# Fitting a nanobody loop to a PqqD family protein

The target is a PqqD family protein from Bacillota. The site considered here combines an exposed β-strand with a neighbouring helical surface, so it offers a binder both backbone hydrogen bonds and nonpolar side chains to rest against.

Target sequence: MQLKLKSDLILREVADQHVIVPVGKRVQEVTSIVYISSSAAYLWEYMKNNEFEIDDLVKMIVEHYDGVSEETARKDVEGYIKLLTDNYIIDDGRVRGSVYVRVPKK

Starting nanobody (VHH) sequence: QVQLVESGGGVVQPGRSLRLSCAASGSLSSFDRIGWYRQAPGKQRELVASITVGSGTTNYADSVKGRFTISRDNSKNTMYLQMNSLKPEDTAVYYCYAQRTVGKGGMVFATADYWGQGTQVTVSS

Predicted structure:
Amino acid sequence: MQLKLKSDLILREVADQHVIVPVGKRVQEVTSIVYISSSAAYLWEYMKNNEFEIDDLVKMIVEHYDGVSEETARKDVEGYIKLLTDNYIIDDGRVRGSVYVRVPKK
Amino acid sequence: QVQLVESGGGVVQPGRSLRLSCAASGSLSSFDRIGWYRQAPGKQRELVASITVGSGTTNYADSVKGRFTISRDNSKNTMYLQMNSLKPEDTAVYYCYAQRTVGKGGMVFATADYWGQGTQVTVSS
Repeated sequence: MQLKLKSDLILREVADQHVIVPVGKRVQEVTSIVYISSSAAYLWEYMKNNEFEIDDLVKMIVEHYDGVSEETARKDVEGYIKLLTDNYIIDDGRVRGSVYVRVPKK
Repeated sequence: QVQLVESGGGVVQPGRSLRLSCAASGSLSSFDRIGWYRQAPGKQRELVASITVGSGTTNYADSVKGRFTISRDNSKNTMYLQMNSLKPEDTAVYYCYAQRTVGKGGMVFATADYWGQGTQVTVSS
């Protein structure tokens, strides 16, 4: 399944942590903060420039890091992508272009 | 799509009680930690109470021990903060909080912190 990141997000490094932050108008509507590992940030740098599939990311982890089985890498990558999807970071066709619609309670 | 909605805040006299509720749009069992923070005017946001979901372990700030009790009802996806013997220094905006981590102990992991919008608690005579 072909996936891509939303274009209105950046990865920042704050106090030795990698934080995914929205840019522009969405800053005011964000109610969650996502922190990722350095290996997840390694995948992020690929994902921000490419459409991708789960298999692409699994291959990247297994090839880049020693001692990681494909089964373990797949489990980790699938969890990572699910978390990103659940937090509206993956563009899967559900949310409009540059406007990140979130309805916080008053 | 994780949403946390607080309710139960208000204005009360010292010595009275309030019960705050936080309704989650998803299962509370899917989080690693859940809890309450508060922020008084001019102060930093501070932890009030939390539950580590896996172990059920609770943690309380020293200032509220013996007066506040955190609990949850998983069937209603709701957590509660029972606040007894309220004092003026308990005046703050109270936020419900949840944390989800994926890949814990693995190579690729991420943590999402979720916050409610807050509910005002004012303790004054």

Residues are numbered sequentially along each chain, without an antibody numbering scheme. All structures, and all judgments of whether a change strengthens, weakens or maintains binding, come from computation rather than measurement.

In the starting model, the nanobody binds mainly through its third complementarity-determining region, CDR3. Binder residues F109, T111 and D113 pair backbone to backbone with target S37, Y35 and I33, as in an antiparallel β-sheet. Binder V108 sits among the target's helices, with M107 beside it, while binder V102 and A112 lie against target L83. Farther along, binder Y114 meets target S32 and N87, and the framework residues Q1 and W115 reach target Y88 and T31, respectively.

Each round makes one or more replacements in the best design so far, called the reference, and is compared with it.

## The strand pairing and its flank

Round 1 makes the replacement F109P, which is expected to enhance affinity greatly. Like the phenylalanine, the proline lies against target S37 and forms backbone hydrogen bonds with it. Proline has no amide hydrogen to donate, but its carbonyl can still accept such bonds. The differences appear nearby: binder M107 trades its packing against target S39 for contact with I61 and D76, and binder V108 loses a backbone hydrogen bond to D76. Removing the bulky ring may let the loop settle more favourably, although the contacts at 109 itself do not explain the gain. F109P is carried forward in the new reference.

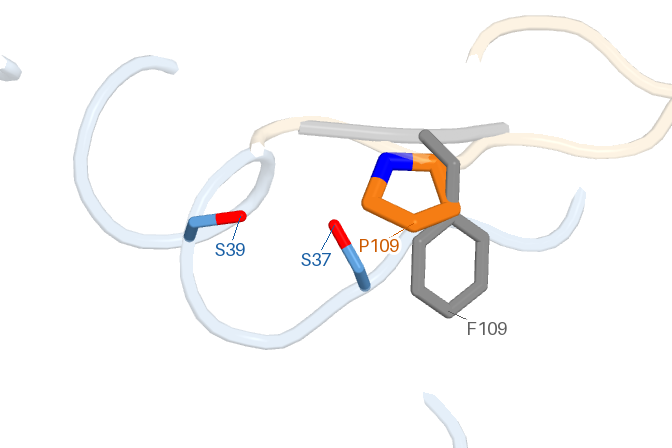
F109P beside target S37 and S39, with the old side chain in gray, the new one in orange and the target's residues in blue. In every panel, a dashed line is a polar contact in that particular model; a bond that most other predictions lack is treated as absent in the text.

In round 2, A112V is expected to reduce affinity. The reference's alanine only grazes target I33, V34, L83 and N87, whereas valine presses against V34, L83 and N87. Binder W115 gains a backbone hydrogen bond with target T31, but binder R100 loses the contact it makes with L83 in the reference. A plausible reading is that the branched side chain crowds this part of the interface, so that added contact does not mean a better fit. Alanine stays.

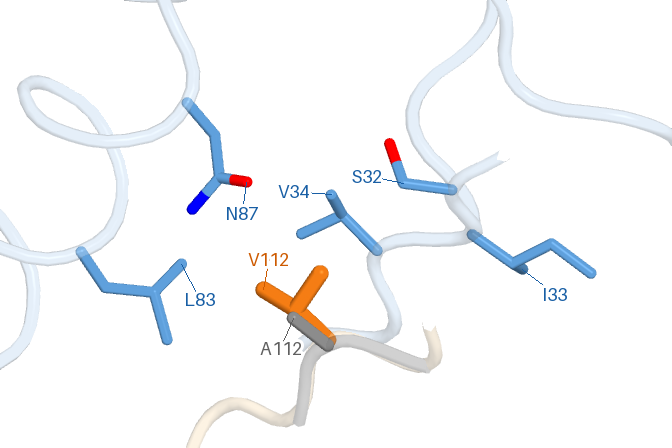
A112V with target S32, I33, V34, L83 and N87.

## The pocket among the helices

Round 3 tests V108K, and the change is expected to reduce affinity sharply. Valine occupies a largely nonpolar pocket formed by target A40, L43, I61, D76 and Y80. With lysine, the nanobody cannot be placed reliably on the target, so there are no new contacts to interpret. Burying a long, charged side chain probably costs more than any attraction to the acidic D76 could repay.

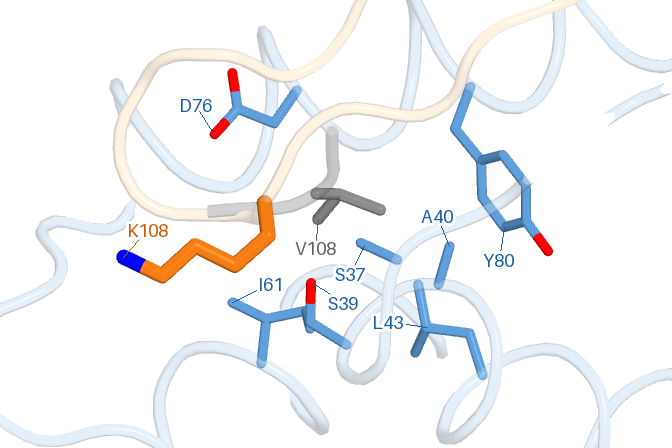
V108K among target A40, L43, I61, D76 and Y80.

M107Y, in round 4, is expected to reduce affinity by a wide margin. The flexible methionine lies against target I61, Y65, V68 and D76, while its backbone forms hydrogen bonds with S39 and D76. The tyrosine variant yields no dependable model of the complex. A broad, rigid ring may be unable to fit this patch while the backbone keeps those bonds.

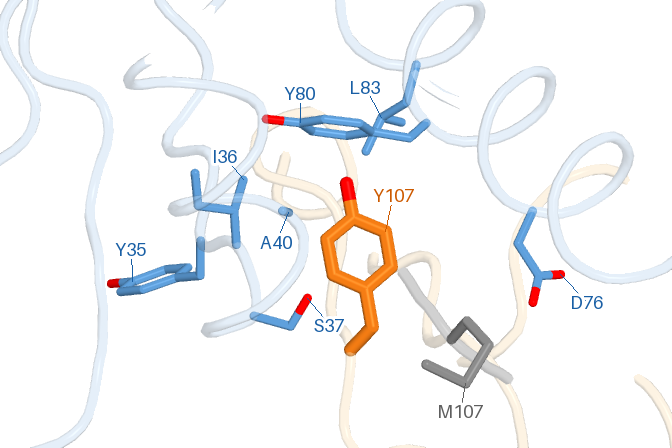
M107Y laid onto the reference's pose, with target Y35, I36, S37, A40, D76, Y80 and L83.

Round 5 introduces V108N, which is expected to reduce affinity greatly. The binding arrangement is again uncertain. Asparagine is much closer to valine in size than lysine is, which suggests that length is not the only difficulty: its amide needs hydrogen-bond partners that the side chains of target A40, L43 and I61 cannot supply. The reference still carries F109P alone.

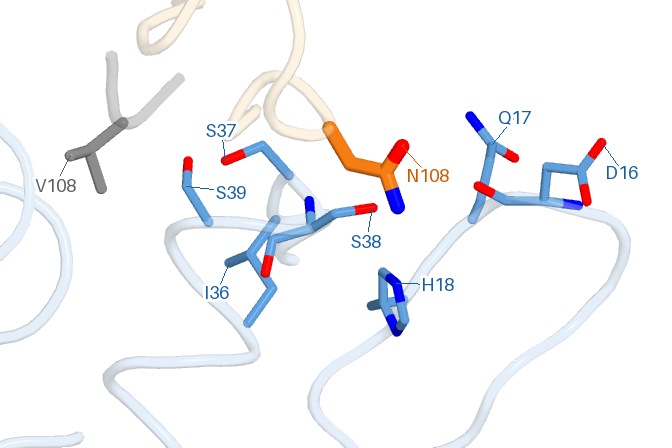
V108N superimposed on the reference's pose, with target Q17, H18, I36, S37 and S39.

## Along the strand and across the helix face

Round 6 combines two replacements, P109H/Y114L, and the pair is expected to reduce affinity strongly. Histidine preserves the proline's contacts with target S37. Leucine, however, makes only glancing contact with target T31 and S32, where tyrosine rested on S32 and N87 and formed a hydrogen bond with N87. Binder R100 also leaves target L83, and binder M107 shifts from target I61 to S39. Losing the tyrosine's interactions is a reasonable explanation, but its effect cannot be separated from that of putting a ring as large as histidine's at 109.

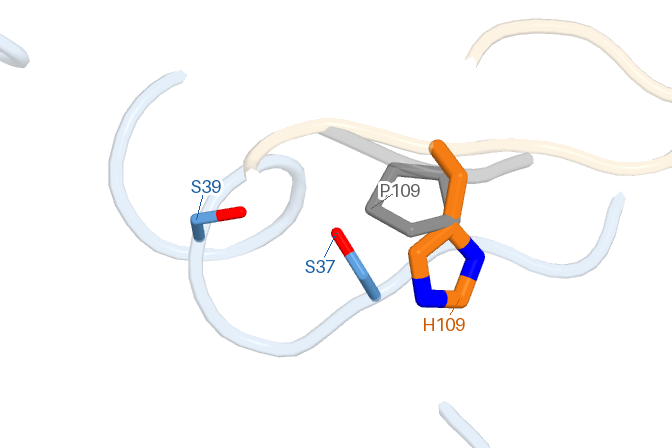
P109H beside target S37 and S39.

In round 7, R100S/V102P is expected to reduce affinity substantially. In the reference, both binder residues lean on target L83, and V102 also covers G79, where the absence of a side chain leaves the helix open to close approach. The variant has no trustworthy placement. Serine may be too short to reach L83, and proline may distort the loop; either or both could be responsible.

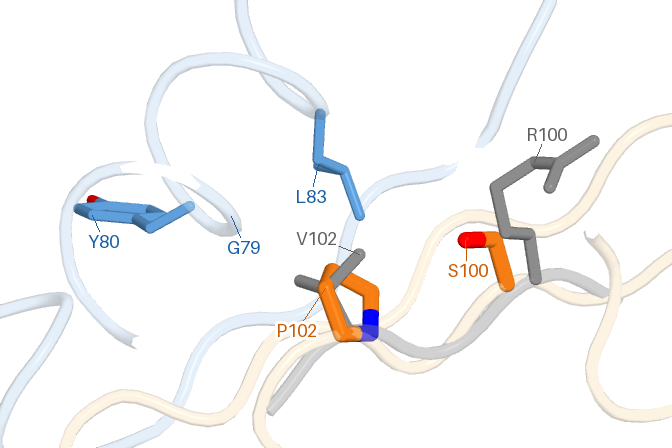
R100S/V102P with target G79, Y80 and L83.

The replacements of round 8, P109G/A112I, are expected to reduce affinity greatly. Glycine retains the backbone hydrogen bonds to target S37 but gives up the packing there, while isoleucine reaches target S32, V34, L83 and N87. Binder V108 regains its backbone bond to target D76, yet binder M107 no longer rests against I61 and D76. Crowding at 112 would agree with round 2, and glycine may also loosen the loop, but the two effects are not distinguished.

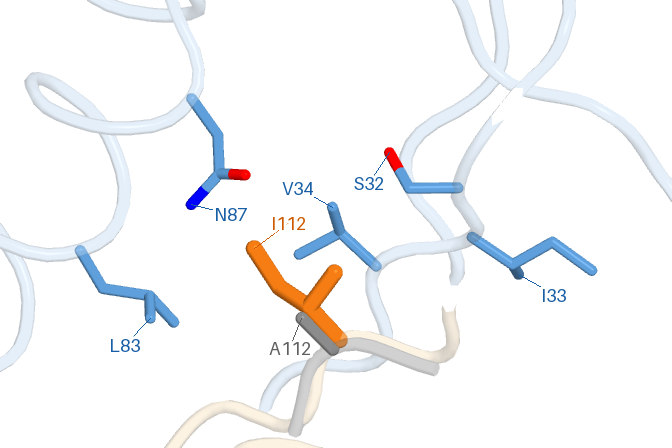
A112I with target S32, I33, V34, L83 and N87.

Round 9 makes the single replacement V102H, which is expected to reduce affinity sharply. Valine sits on target G79 and L83, whereas the histidine variant has no well-defined bound position. This result isolates position 102 and suggests that the close approach to the helix suits a compact, nonpolar group better than a larger, polar ring.

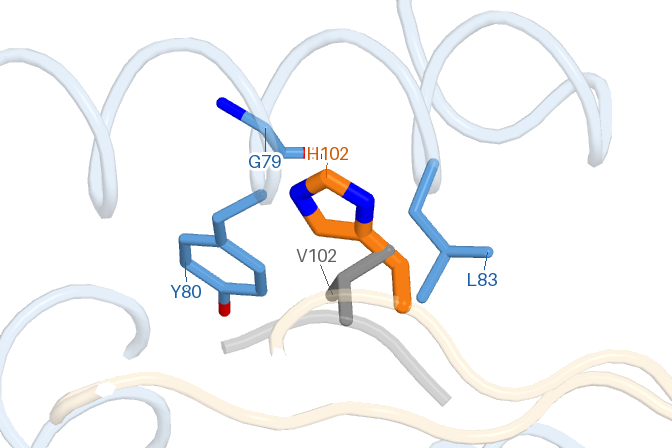
V102H next to target G79, Y80 and L83.

With A110M/Y114Q, round 10 is expected to reduce affinity by a large amount. Binder A110 fits against target I36 and Y80, where strand meets helix, and methionine may need more room than this junction offers. Glutamine can form hydrogen bonds but lacks the flat ring that binder Y114 presents to target S32 and N87. The modelled complex is too uncertain to check either idea or to divide the loss between them.

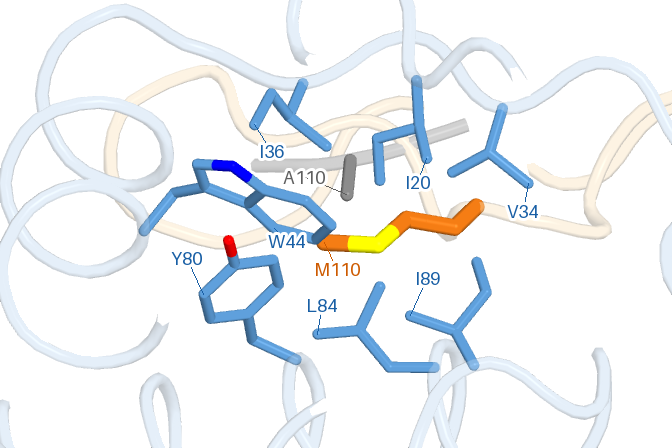
A110M laid onto the reference's pose, with target V34, I36, W44, Y80 and L84.

Round 11 brings V102F/G103R, a combination expected to reduce affinity greatly. Binder V102 covers target G79 and L83 in the reference, and G103 just brushes target D76; no reliable arrangement emerges for the variant. Phenylalanine is nonpolar, so together with V102H the result is consistent with a size limit at 102. Arginine could equally interfere, by adding bulk or restricting a backbone that needs glycine's freedom. The F109P design remains the reference.

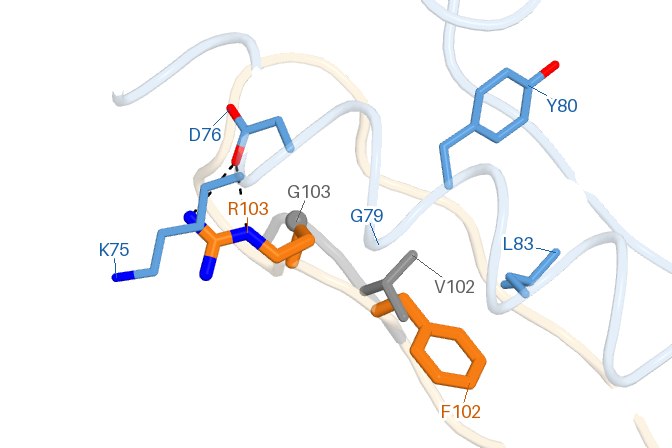
V102F/G103R with target K75, D76, G79, Y80 and L83.

## The pocket, its rim and the far end of the strand

In round 12, M107I/D113E is expected to enhance affinity. Isoleucine keeps the methionine's contacts with target I61, Y65, V68 and D76, along with the backbone hydrogen bonds to S39 and D76. Glutamate preserves the backbone pairing with target I33 and, being one methylene longer than aspartate, also lies against Y35. Binder V108 recovers its backbone bond to target D76 while losing contact with L43. The gain could come from a less flexible side chain on the pocket's rim, from the added contact with Y35, or from both. Both replacements join F109P in the new reference.

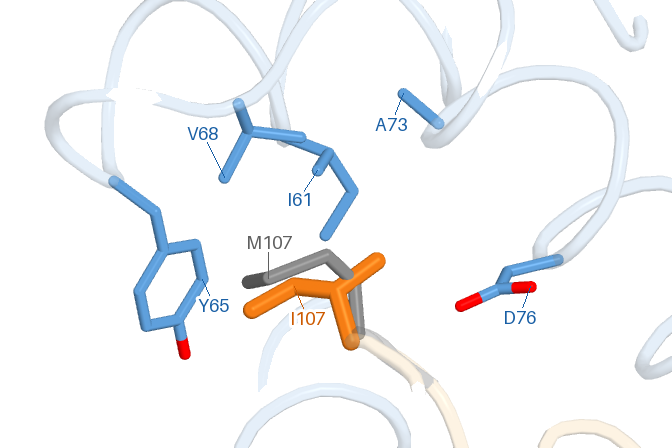
M107I among target I61, Y65, V68, A73 and D76.

V108H, tested in round 13, is expected to reduce affinity strongly. The reference's valine nestles among target A40, I61, D76 and Y80, but with histidine the binding geometry is unresolved. Like lysine and asparagine, histidine is more polar than valine and differently shaped, which supports the inference that this pocket prefers a small aliphatic group.

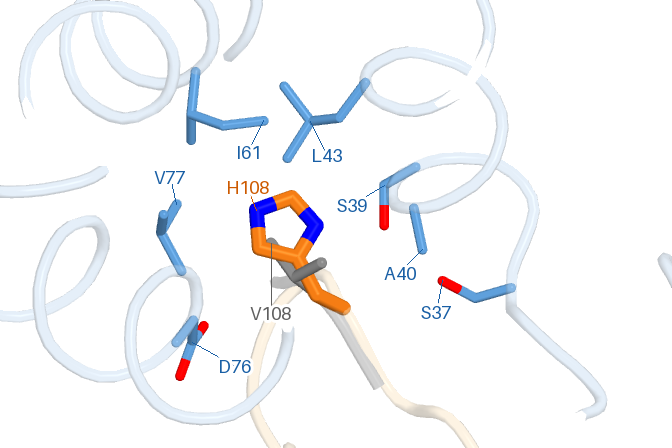
V108H with target A40, L43, I61, D76 and V77.

Round 14 applies I107M/A112F and is expected to reduce affinity substantially. The restored methionine has the same partners as isoleucine. Phenylalanine spreads across target V34, L83, L84 and N87, where alanine in this reference rests only on L83. Binder V108 loses its backbone hydrogen bond to target D76, and binder V2 gains one to target T31. Reversing the replacement at 107 may contribute, but every variant with a larger residue at 112 has now added contacts there and fared worse. The reference keeps I107 and A112.

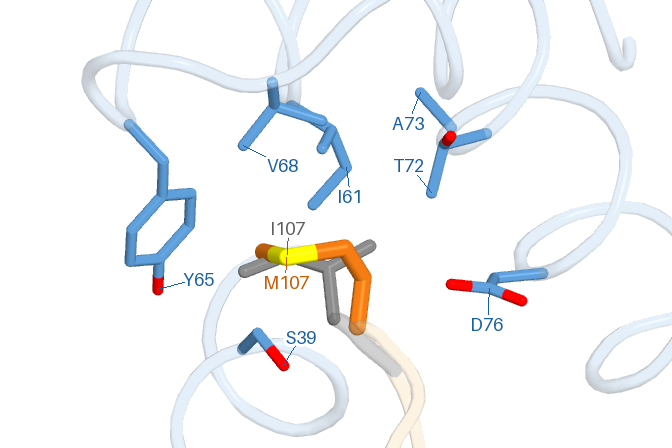
I107M with target S39, I61, Y65, V68 and D76.

## The paired strand and the adjoining pocket

In round 15, P109S is expected to leave affinity about the same. Serine maintains the backbone hydrogen bonds with target S37 without the proline's packing, and binder V108 regains contact with target L43. This refines the lesson of round 1: if serine serves about as well, proline's rigidity is unlikely to be the main source of that gain, and removal of phenylalanine is the more plausible cause. The reference retains proline.

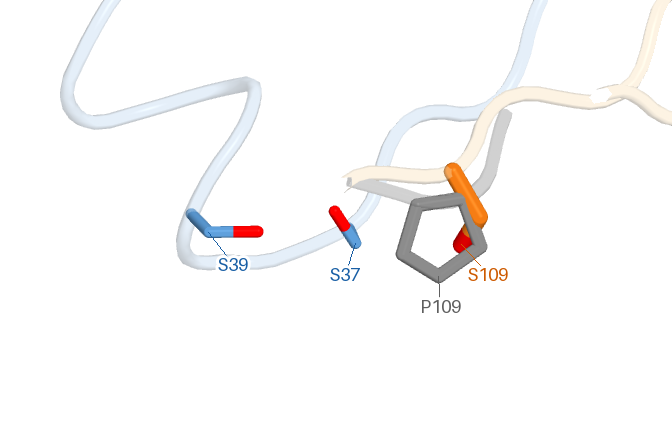
P109S beside target S37 and S39.

Round 16 introduces T111F, which is expected to reduce affinity sharply. Threonine pairs with target Y35 through its backbone, and the phenylalanine variant cannot be positioned with confidence. A backbone contact alone does not explain such sensitivity to the side chain. The β-branched threonine may help keep the strand extended, or the ring may simply lack room.

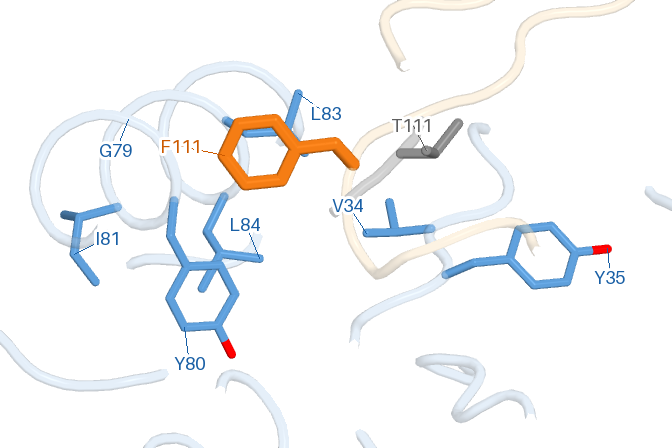
T111F superimposed on the reference's pose, with target V34, Y35, Y80, L83 and L84.

In round 17, V108Y/T111F is expected to reduce affinity greatly. No credible bound structure shows what becomes of the valine's pocket contacts or the pairing with target Y35. Tyrosine seems too large for the pocket, but T111F alone already causes a large predicted loss, so this round gives no independent evidence about position 108. Neither replacement is kept.

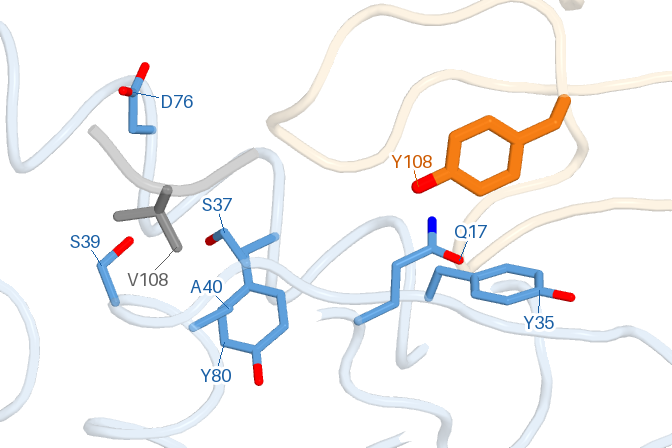
V108Y laid onto the reference's pose, with target Y35, S37, S39, A40, D76 and Y80.

## The interface as a whole

The best design is the reference established in round 12, F109P/M107I/D113E. Together these replacements are expected to enhance affinity greatly over the starting nanobody, and the interface is predicted with confidence.

Final sequence: QVQLVESGGGVVQPGRSLRLSCAASGSLSSFDRIGWYRQAPGKQRELVASITVGSGTTNYADSVKGRFTISRDNSKNTMYLQMNSLKPEDTAVYYCYAQRTVGKGGIVPATAEYWGQGTQVTVSS

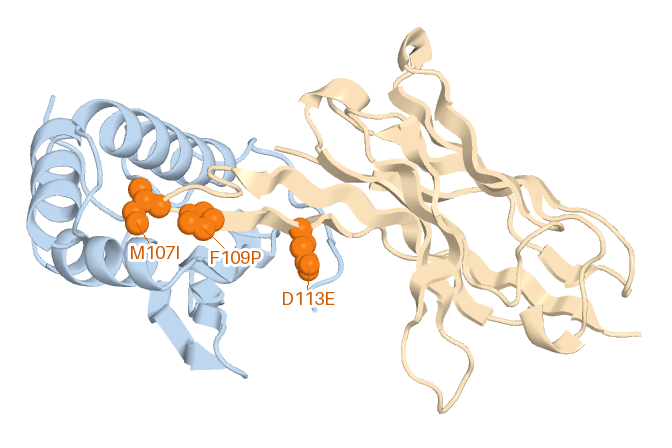
The final complex, with the target in pale blue, the binder in pale orange and the side chains of I107, P109 and E113 as orange spheres.

The predictions favour a CDR3 that pairs with target S37, Y35 and I33 through the backbone of binder positions 109, 111 and 113. Proline or serine suits 109, and threonine is preferred to phenylalanine at 111. Glutamate at 113, which reaches target Y35, is favoured in combination with isoleucine at 107.

Against the helices, the models prefer nonpolar side chains of modest size: isoleucine or methionine at 107 on the rim, valine at 108 in the pocket, and valine at 102 over target G79 and L83. Alanine is the preferred residue at 112. Binder R100, A110 and Y114 also make contacts worth preserving, although each was changed only alongside another residue.

The predictions argue against polar or charged groups at 108, aromatic rings at 102, 107, 109 and 111, and extra bulk at 112, even where that bulk touches more of the target.